The target was a DUF4160 domain-containing protein: MPKIFEYLGIVIFFYSNEHEPIHVHAKKGEFQSKAEFGIRNGEITEIKIKNISGASPLKGKELKNFEIFLEKYAEKIVEKWVNYFVYHKDVEFEKITKKLK

The starting binder was a nanobody, numbered here sequentially along its chain: EVQLVESGGGLVQTGGSLRLSCTASGSILSFIALGWYRQVPGTQYELVAGIIFKTKKNYEDSVKGRFTISRDNAKNTLYLQMNSLKPEDTGMYYCAGLQDGASSLSWGQGTQVTVSS

Structure prediction before any mutation:
């Protein structure tokens, strides 16, 4: 499944769309978590970070960085998801080198 | 649940214009993504134009500069303005959308566009 972003060494990628909300996976080293996006009236209303069975979740600084990234990039993530899974278009990988606040 | 109904197809000469309409039976605000697809018989559906988050527009390369997607939320209607039409634009055109929480597109019944040389 494609990588779509990297932020401060955290790799963001798509995994699967079957029977699940719009979501992405985030990995750094052996740590991995996912984020699920709640949508109402065509808008993102909720982002839930969840554990992945069999993987150690992001924590501490890495979790904080992932949370900040999600806040700033939620719409771009969902846009890439729609382009990939719904429109069947290739999606670009983007490395985000600017520290987000 | 929300039904999509296309209209505005027809026969037009090369270089002509058509405007397709897609009217929803409910609010199009409930769609995170809306779009127009086309199919020539015996081929796969191809996205012609899409709109994500009400404002982010995407176009297939062969229609850029000639087609414009737009929406009127008050009328619950999606539009495709097609200018400078070519014979290769001939096909069945479908309105489709991804509703909040859905995992697959809702499709209209289609409207035929035929461009004569």
């Amino acid at each position: 499944m494609p990588k779509i972003f990297e932020y401060l060494g955290i790799v963001i990628f798509f995994y699967s769309n079957e029977h699940e909300p719009i979501h992405v996976h985030a990995k750094k080293g052996e740590f991995q978590s996912k984020a699920e996006f709640g949508i109402r009236n065509g808008e993102i209303t909720e982002i839930k970070i969840k554990n992945i069975s069999g993987a150690s979740p992001l924590k501490g600084k890495e979790l904080k960085n992932f949370e900040i990234f999600l806040e700033k990039y939620a719409e771009k993530i969902v846009e890439k998801w729609v382009n990939y899974f719904v429109y069947h278009k290739d999606v670009e990988f983007e490395k985000i080198t600017k520290k987000l606040k | 649940e929300v039904q999509l109904v296309e209209s505005g197809g027809g026969l037009v000469q090369t270089g002509g214009s058509l405007r397709l309409s897609c009217t929803a039976s409910g609010s199009i605000l409930s769609f995170i993504a809306l779009g127009w697809y086309r199919q020539v018989p015996g081929t796969q559906y191809e996205l012609v134009a899409g709109i994500i988050f009400k404002t982010k527009k995407n176009y297939e390369d062969s229609v850029k500069g000639r087609f414009t997607i737009s929406r009127d939320n008050a009328k619950n209607t999606l539009y495709l303005q097609m200018n400078s039409l070519k014979p290769e634009d001939t096909g069945m055109y479908y309105c489709a959308g991804l509703q909040d929480g859905a995992s697959s597109l809702s499709w209209g019944q289609g409207t035929q566009v035929t461009v004569s040389s």

All structures and outcomes that follow were computed, so they are plausible predictions that no experiment has checked.

The first trial, F31A+I51D+Y59K, was predicted to be damaging. In CDR2, D51 gained a backbone hydrogen bond to target Y87, but binder K54 and K56 lost their salt bridges to target E43 and E79. Position 59 also lost its faint contact with target K89. The new charges may have unsettled CDR2, though no single substitution could be blamed.

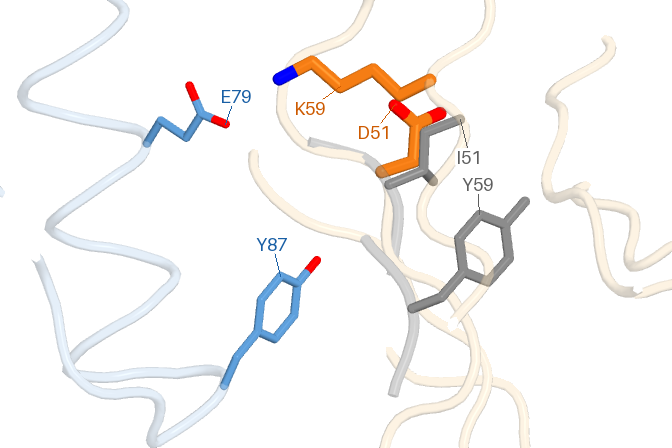
I51D and Y59K with target E79 and Y87, showing old side chains in gray, new ones in orange and target residues in blue. Throughout, dashed lines are the polar contacts of just the one model drawn; only those that persist from model to model count as bonds in the text.

F31W+L98K+D100P came next and was predicted to be tolerated, leaving the baseline unchanged. In CDR3, position 98 traded packing against target W81 for a salt bridge to target E20 and contact with V86. Proline gave up the aspartate's hydrogen bonds to the target backbone at N41 and G42. Gains and losses may have cancelled.

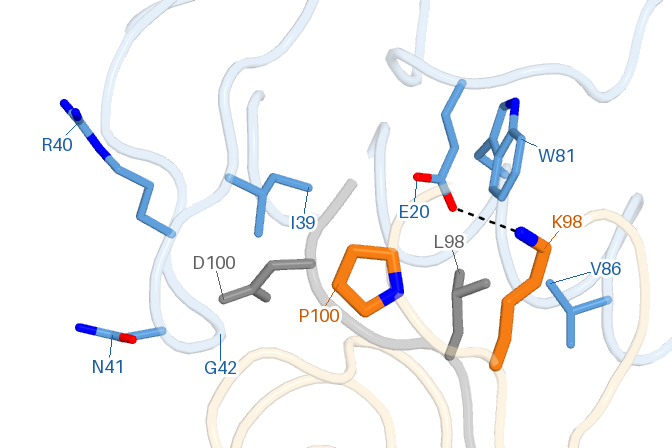
D100P and L98K with target E20, I39, R40, N41, G42, W81 and V86.

For S30N+L34M+S103T, the prediction was neutral. In CDR1, position 30 still only grazed target N41, and M34 kept the hydrogen bond to target Y87, which came from the binder's backbone. T103 in CDR3 reached target H19 without evident benefit.

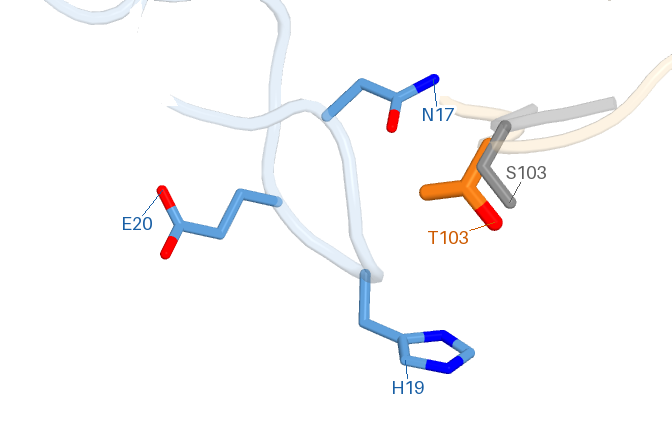
S103T with target N17, H19 and E20.

The trial of F31L+F53W+Y59F was predicted to be damaging. Binder F53, in CDR2, had rested against target I44, E75 and V78. Tryptophan kept those partners and added a hydrogen bond to the E75 backbone, while position 31 lost only a marginal touch on target G42. The contacts did not explain the decline.

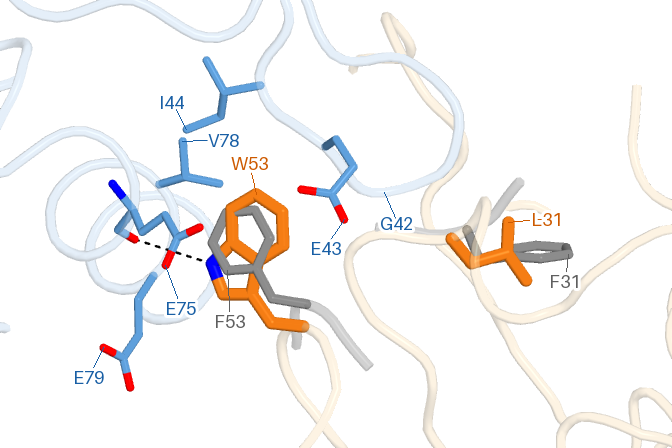
F53W and F31L with target G42, E43, I44, E75, V78 and E79.

F31L+L34V+D100H also came out as damaging in the prediction. V34 lost the backbone hydrogen bond to target Y87, perhaps because a beta-branched side chain shifted the main chain. H100 lay against target G38 and I39, without the aspartate's hydrogen bonds. These effects could not be separated.

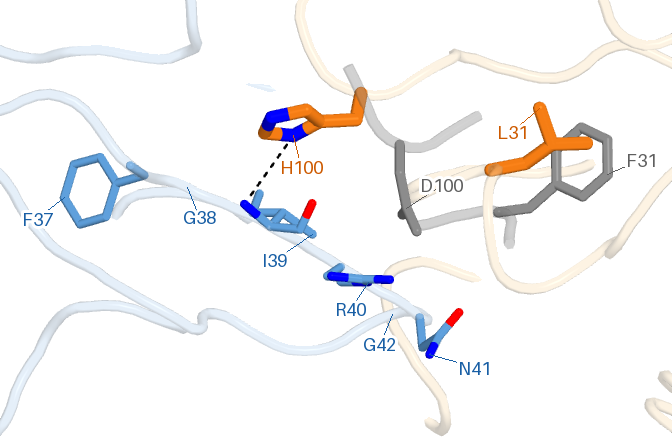
D100H and F31L with target residues F37 through G42.

L34G+I51V+F53L was predicted to be tolerated. Even glycine preserved the backbone bond to target Y87, and L53 covered the phenylalanine's patch while reaching target I39 and G42. That suggested an aliphatic side chain could stand in for the ring. Elsewhere, binder D100 lost its hydrogen bonds, while K54 gained one to target G42.

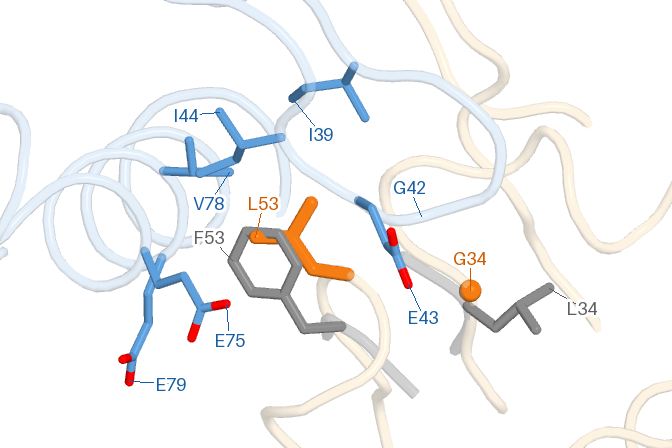
F53L and L34G with target I39, G42, I44, E75 and V78.

On its own, S30N made no predicted difference. Serine and asparagine both just brushed target N41, as might be expected of small polar residues at the rim of an interface.

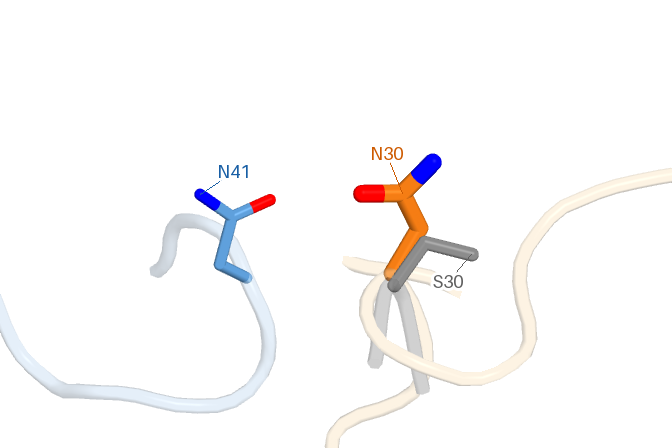
S30N with target N41.

F53S, by itself, was predicted to be damaging. Serine formed a hydrogen bond to the backbone of target G42 but surrendered the packing on I44, E75 and V78. This part of the target apparently needed a nonpolar side chain to cover it, and a polar contact was a poor replacement.

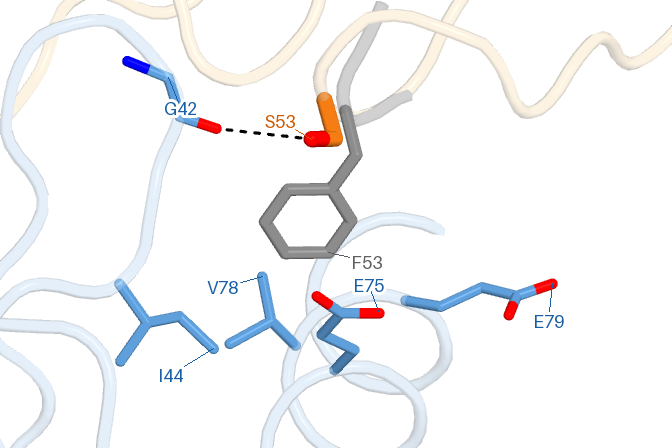
F53S with target G42, I44, E75, V78 and E79.

The prediction for D100S was that it would be tolerated. The aspartate had leaned on target I39 and R40 and bonded to the backbone of N41 and G42, whereas serine scarcely reached I39. Either those contacts mattered less than they appeared to, or new packing by binder F53 and K54 compensated.

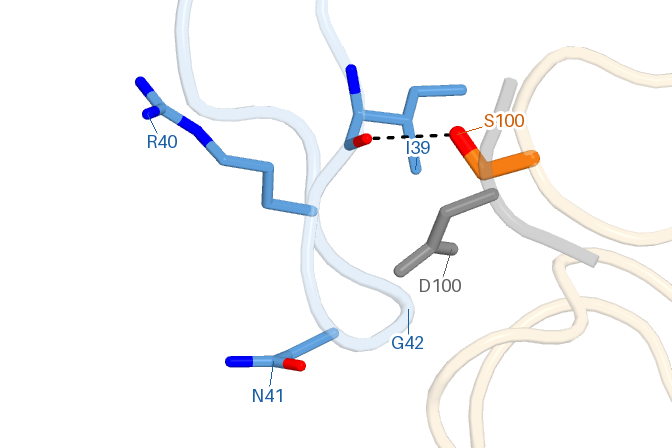
D100S with target I39, R40, N41 and G42.

N58D, in CDR2, was likewise predicted to be tolerated. Asparagine had loosely approached target N83, Y87 and K89, and aspartate formed a salt bridge with K89. Such charge pairs often barely repay the cost of shedding water, which may be why the baseline stood.

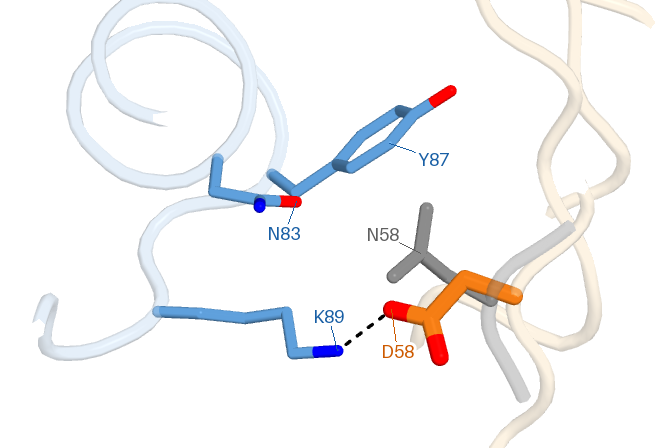
N58D with target N83, Y87 and K89.

With A33G+I52L+Y59M, the predicted effect was damaging. Binder I52 had packed against target E79, V82 and Y87, and leucine let go of Y87. That tyrosine gained a backbone hydrogen bond from binder G33 and contact with N58, while M59 lost touch with target K89. Isoleucine's shape may have mattered, but so might glycine's flexibility or the missing ring at 59.

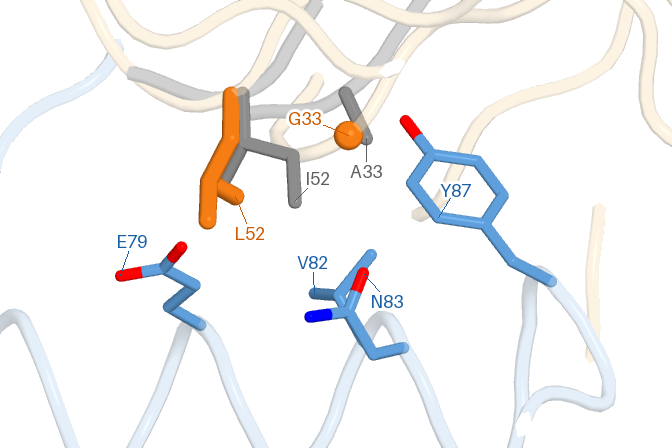
I52L and A33G with target E79, V82, N83 and Y87.

K56R was neutral in the prediction. This CDR2 lysine had both packed against target E79 and paired with its charge. Arginine bridged to target E75 and E79 but lost the packing, so either positive side chain seemed to suit this acidic stretch of helix.

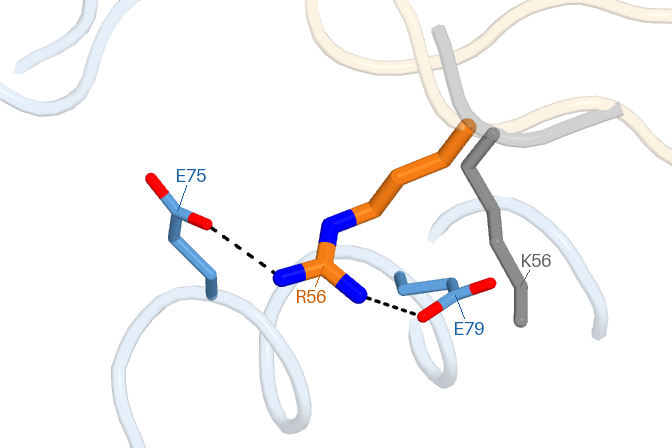
K56R with target E75 and E79.

S30N+L34M+N58T was predicted to be advantageous, and all three substitutions entered the baseline. Where binder N58 had made only glancing contacts, T58 packed against target Y87 and hydrogen-bonded to K89, a pairing suited to threonine's methyl and hydroxyl groups. N30 remained peripheral and M34 kept its backbone bond. Their earlier neutral showings pointed toward N58T, although it was never tested alone.

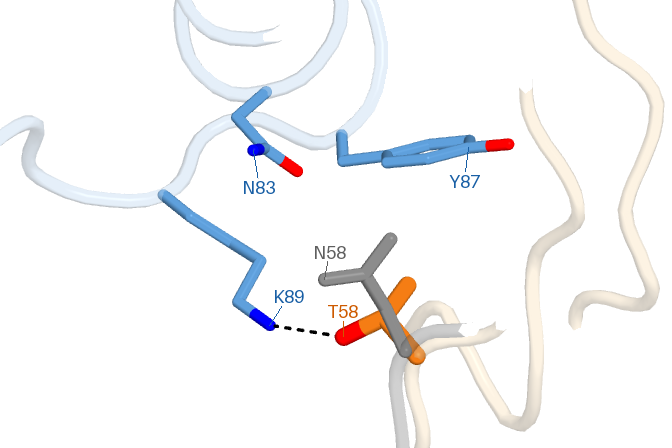
N58T with target N83, Y87 and K89.

Against this new baseline, I51P was predicted to be severely damaging. The backbone of binder I51 had by now formed a hydrogen bond to target Y87. Proline lacks an amide hydrogen and restricts the main chain, so it may have distorted CDR2. The complex could not be modelled reliably, leaving no new contacts to interpret.

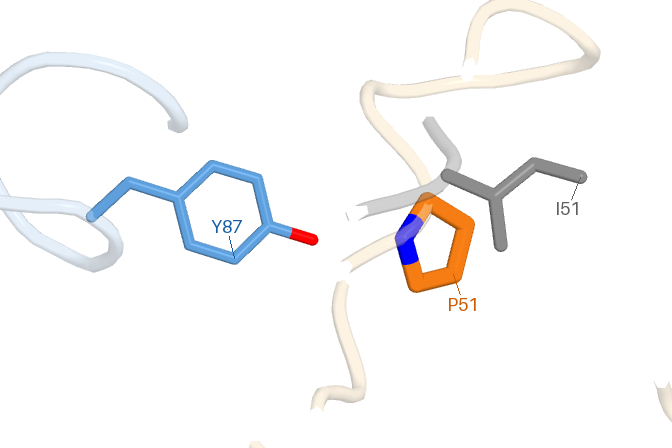
I51P with target Y87.

G50R, next door, was also strongly damaging in the prediction. Glycine had hardly met target Y87, whereas arginine packed against it, formed a salt bridge with target E79 and hydrogen-bonded to N83. However, binder M34 lost its bond to Y87, and binder I32 and A33 lost packing on target G42 and V82. The added bulk probably pushed CDR1 out of place.

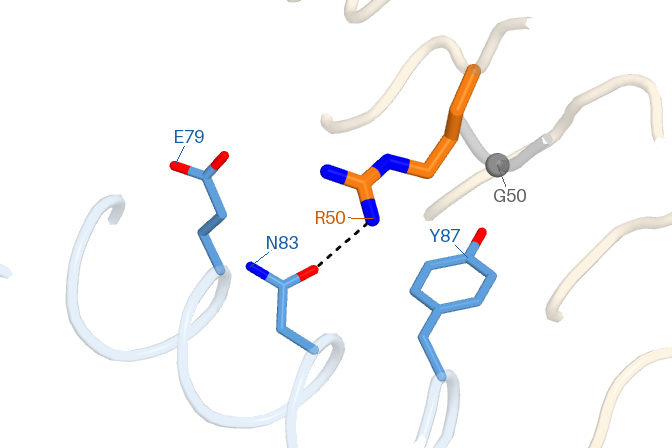
G50R with target E79, N83 and Y87.

L105Q, in CDR3, was predicted to be advantageous and was carried forward. Leucine and glutamine both lay against target V86, so the contacts offered no explanation. Possibly a polar tip suited a partly exposed position.

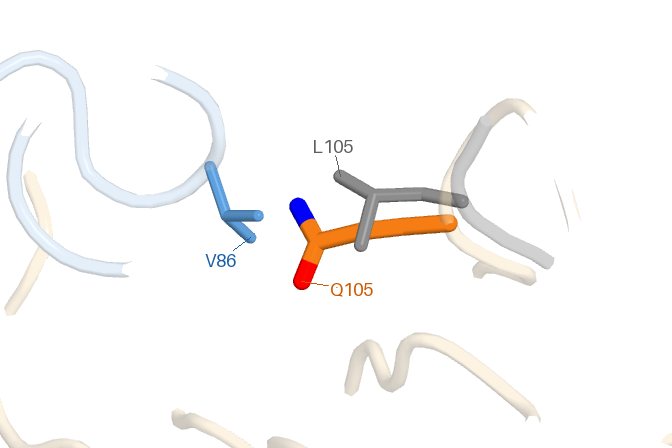
L105Q with target V86.

I32L, in CDR1, brought a further predicted advantage and joined the baseline. Leucine kept the packing on target I39 and V78 and exchanged G42 for V82, while binder F53 gained contact with target E43. Moving the side chain's branch point seemed to improve its fit against the valines of the target helix.

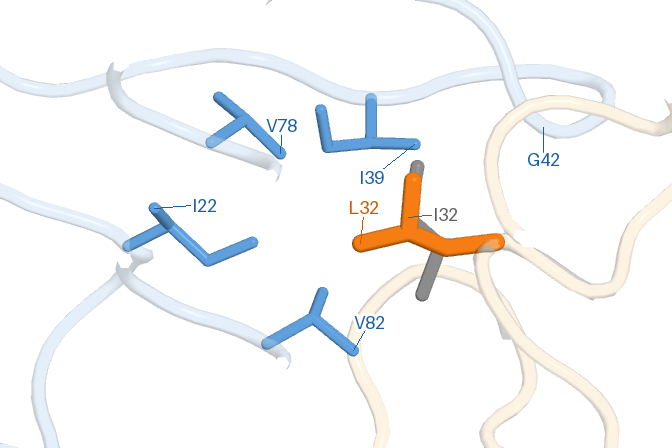
I32L with target I22, I39, G42, V78 and V82.

The best design overall carried S30N+I32L+L34M+N58T+L105Q. It was predicted to be far better than the start, with a confidently modelled interface, and its sequence was: EVQLVESGGGLVQTGGSLRLSCTASGSILNFLAMGWYRQVPGTQYELVAGIIFKTKKTYEDSVKGRFTISRDNAKNTLYLQMNSLKPEDTGMYYCAGLQDGASSQSWGQGTQVTVSS

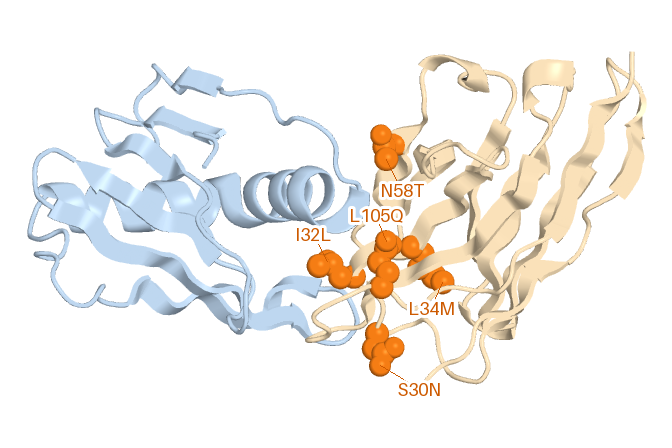
The final complex, with the target in pale blue, the binder in pale orange and side chains that differ from the start as orange spheres.

Taken together, the predictions favored a binder that covered the target's nonpolar patch of I39, I44, V78 and V82 with well-fitted hydrophobic side chains. That meant leucine at binder position 32, isoleucine retained at 52, and phenylalanine, or possibly leucine, at 53. They also favored surrounding target Y87, with backbone hydrogen bonds from binder positions 34 and 51 and packing from L47, I52 and T58, the last of which also bonded to target K89.

Around that core, binder Y37 and the preferred glutamine at 105 met target V86, and binder L98 met target W81. Lysine or arginine served at binder position 56, opposite target E79, while positions 30 and 100 each accepted another small polar residue.

The predictions argued against proline at binder position 51, a bulky residue such as arginine at 50, and a small polar one at 53. More tentatively, they discouraged removing the aromatic ring at 31 or replacing Y59, changes seen only in combinations. New salt bridges brought no predicted gain on their own, and the favored designs kept both the hydrophobic packing and the backbone bonds to target Y87.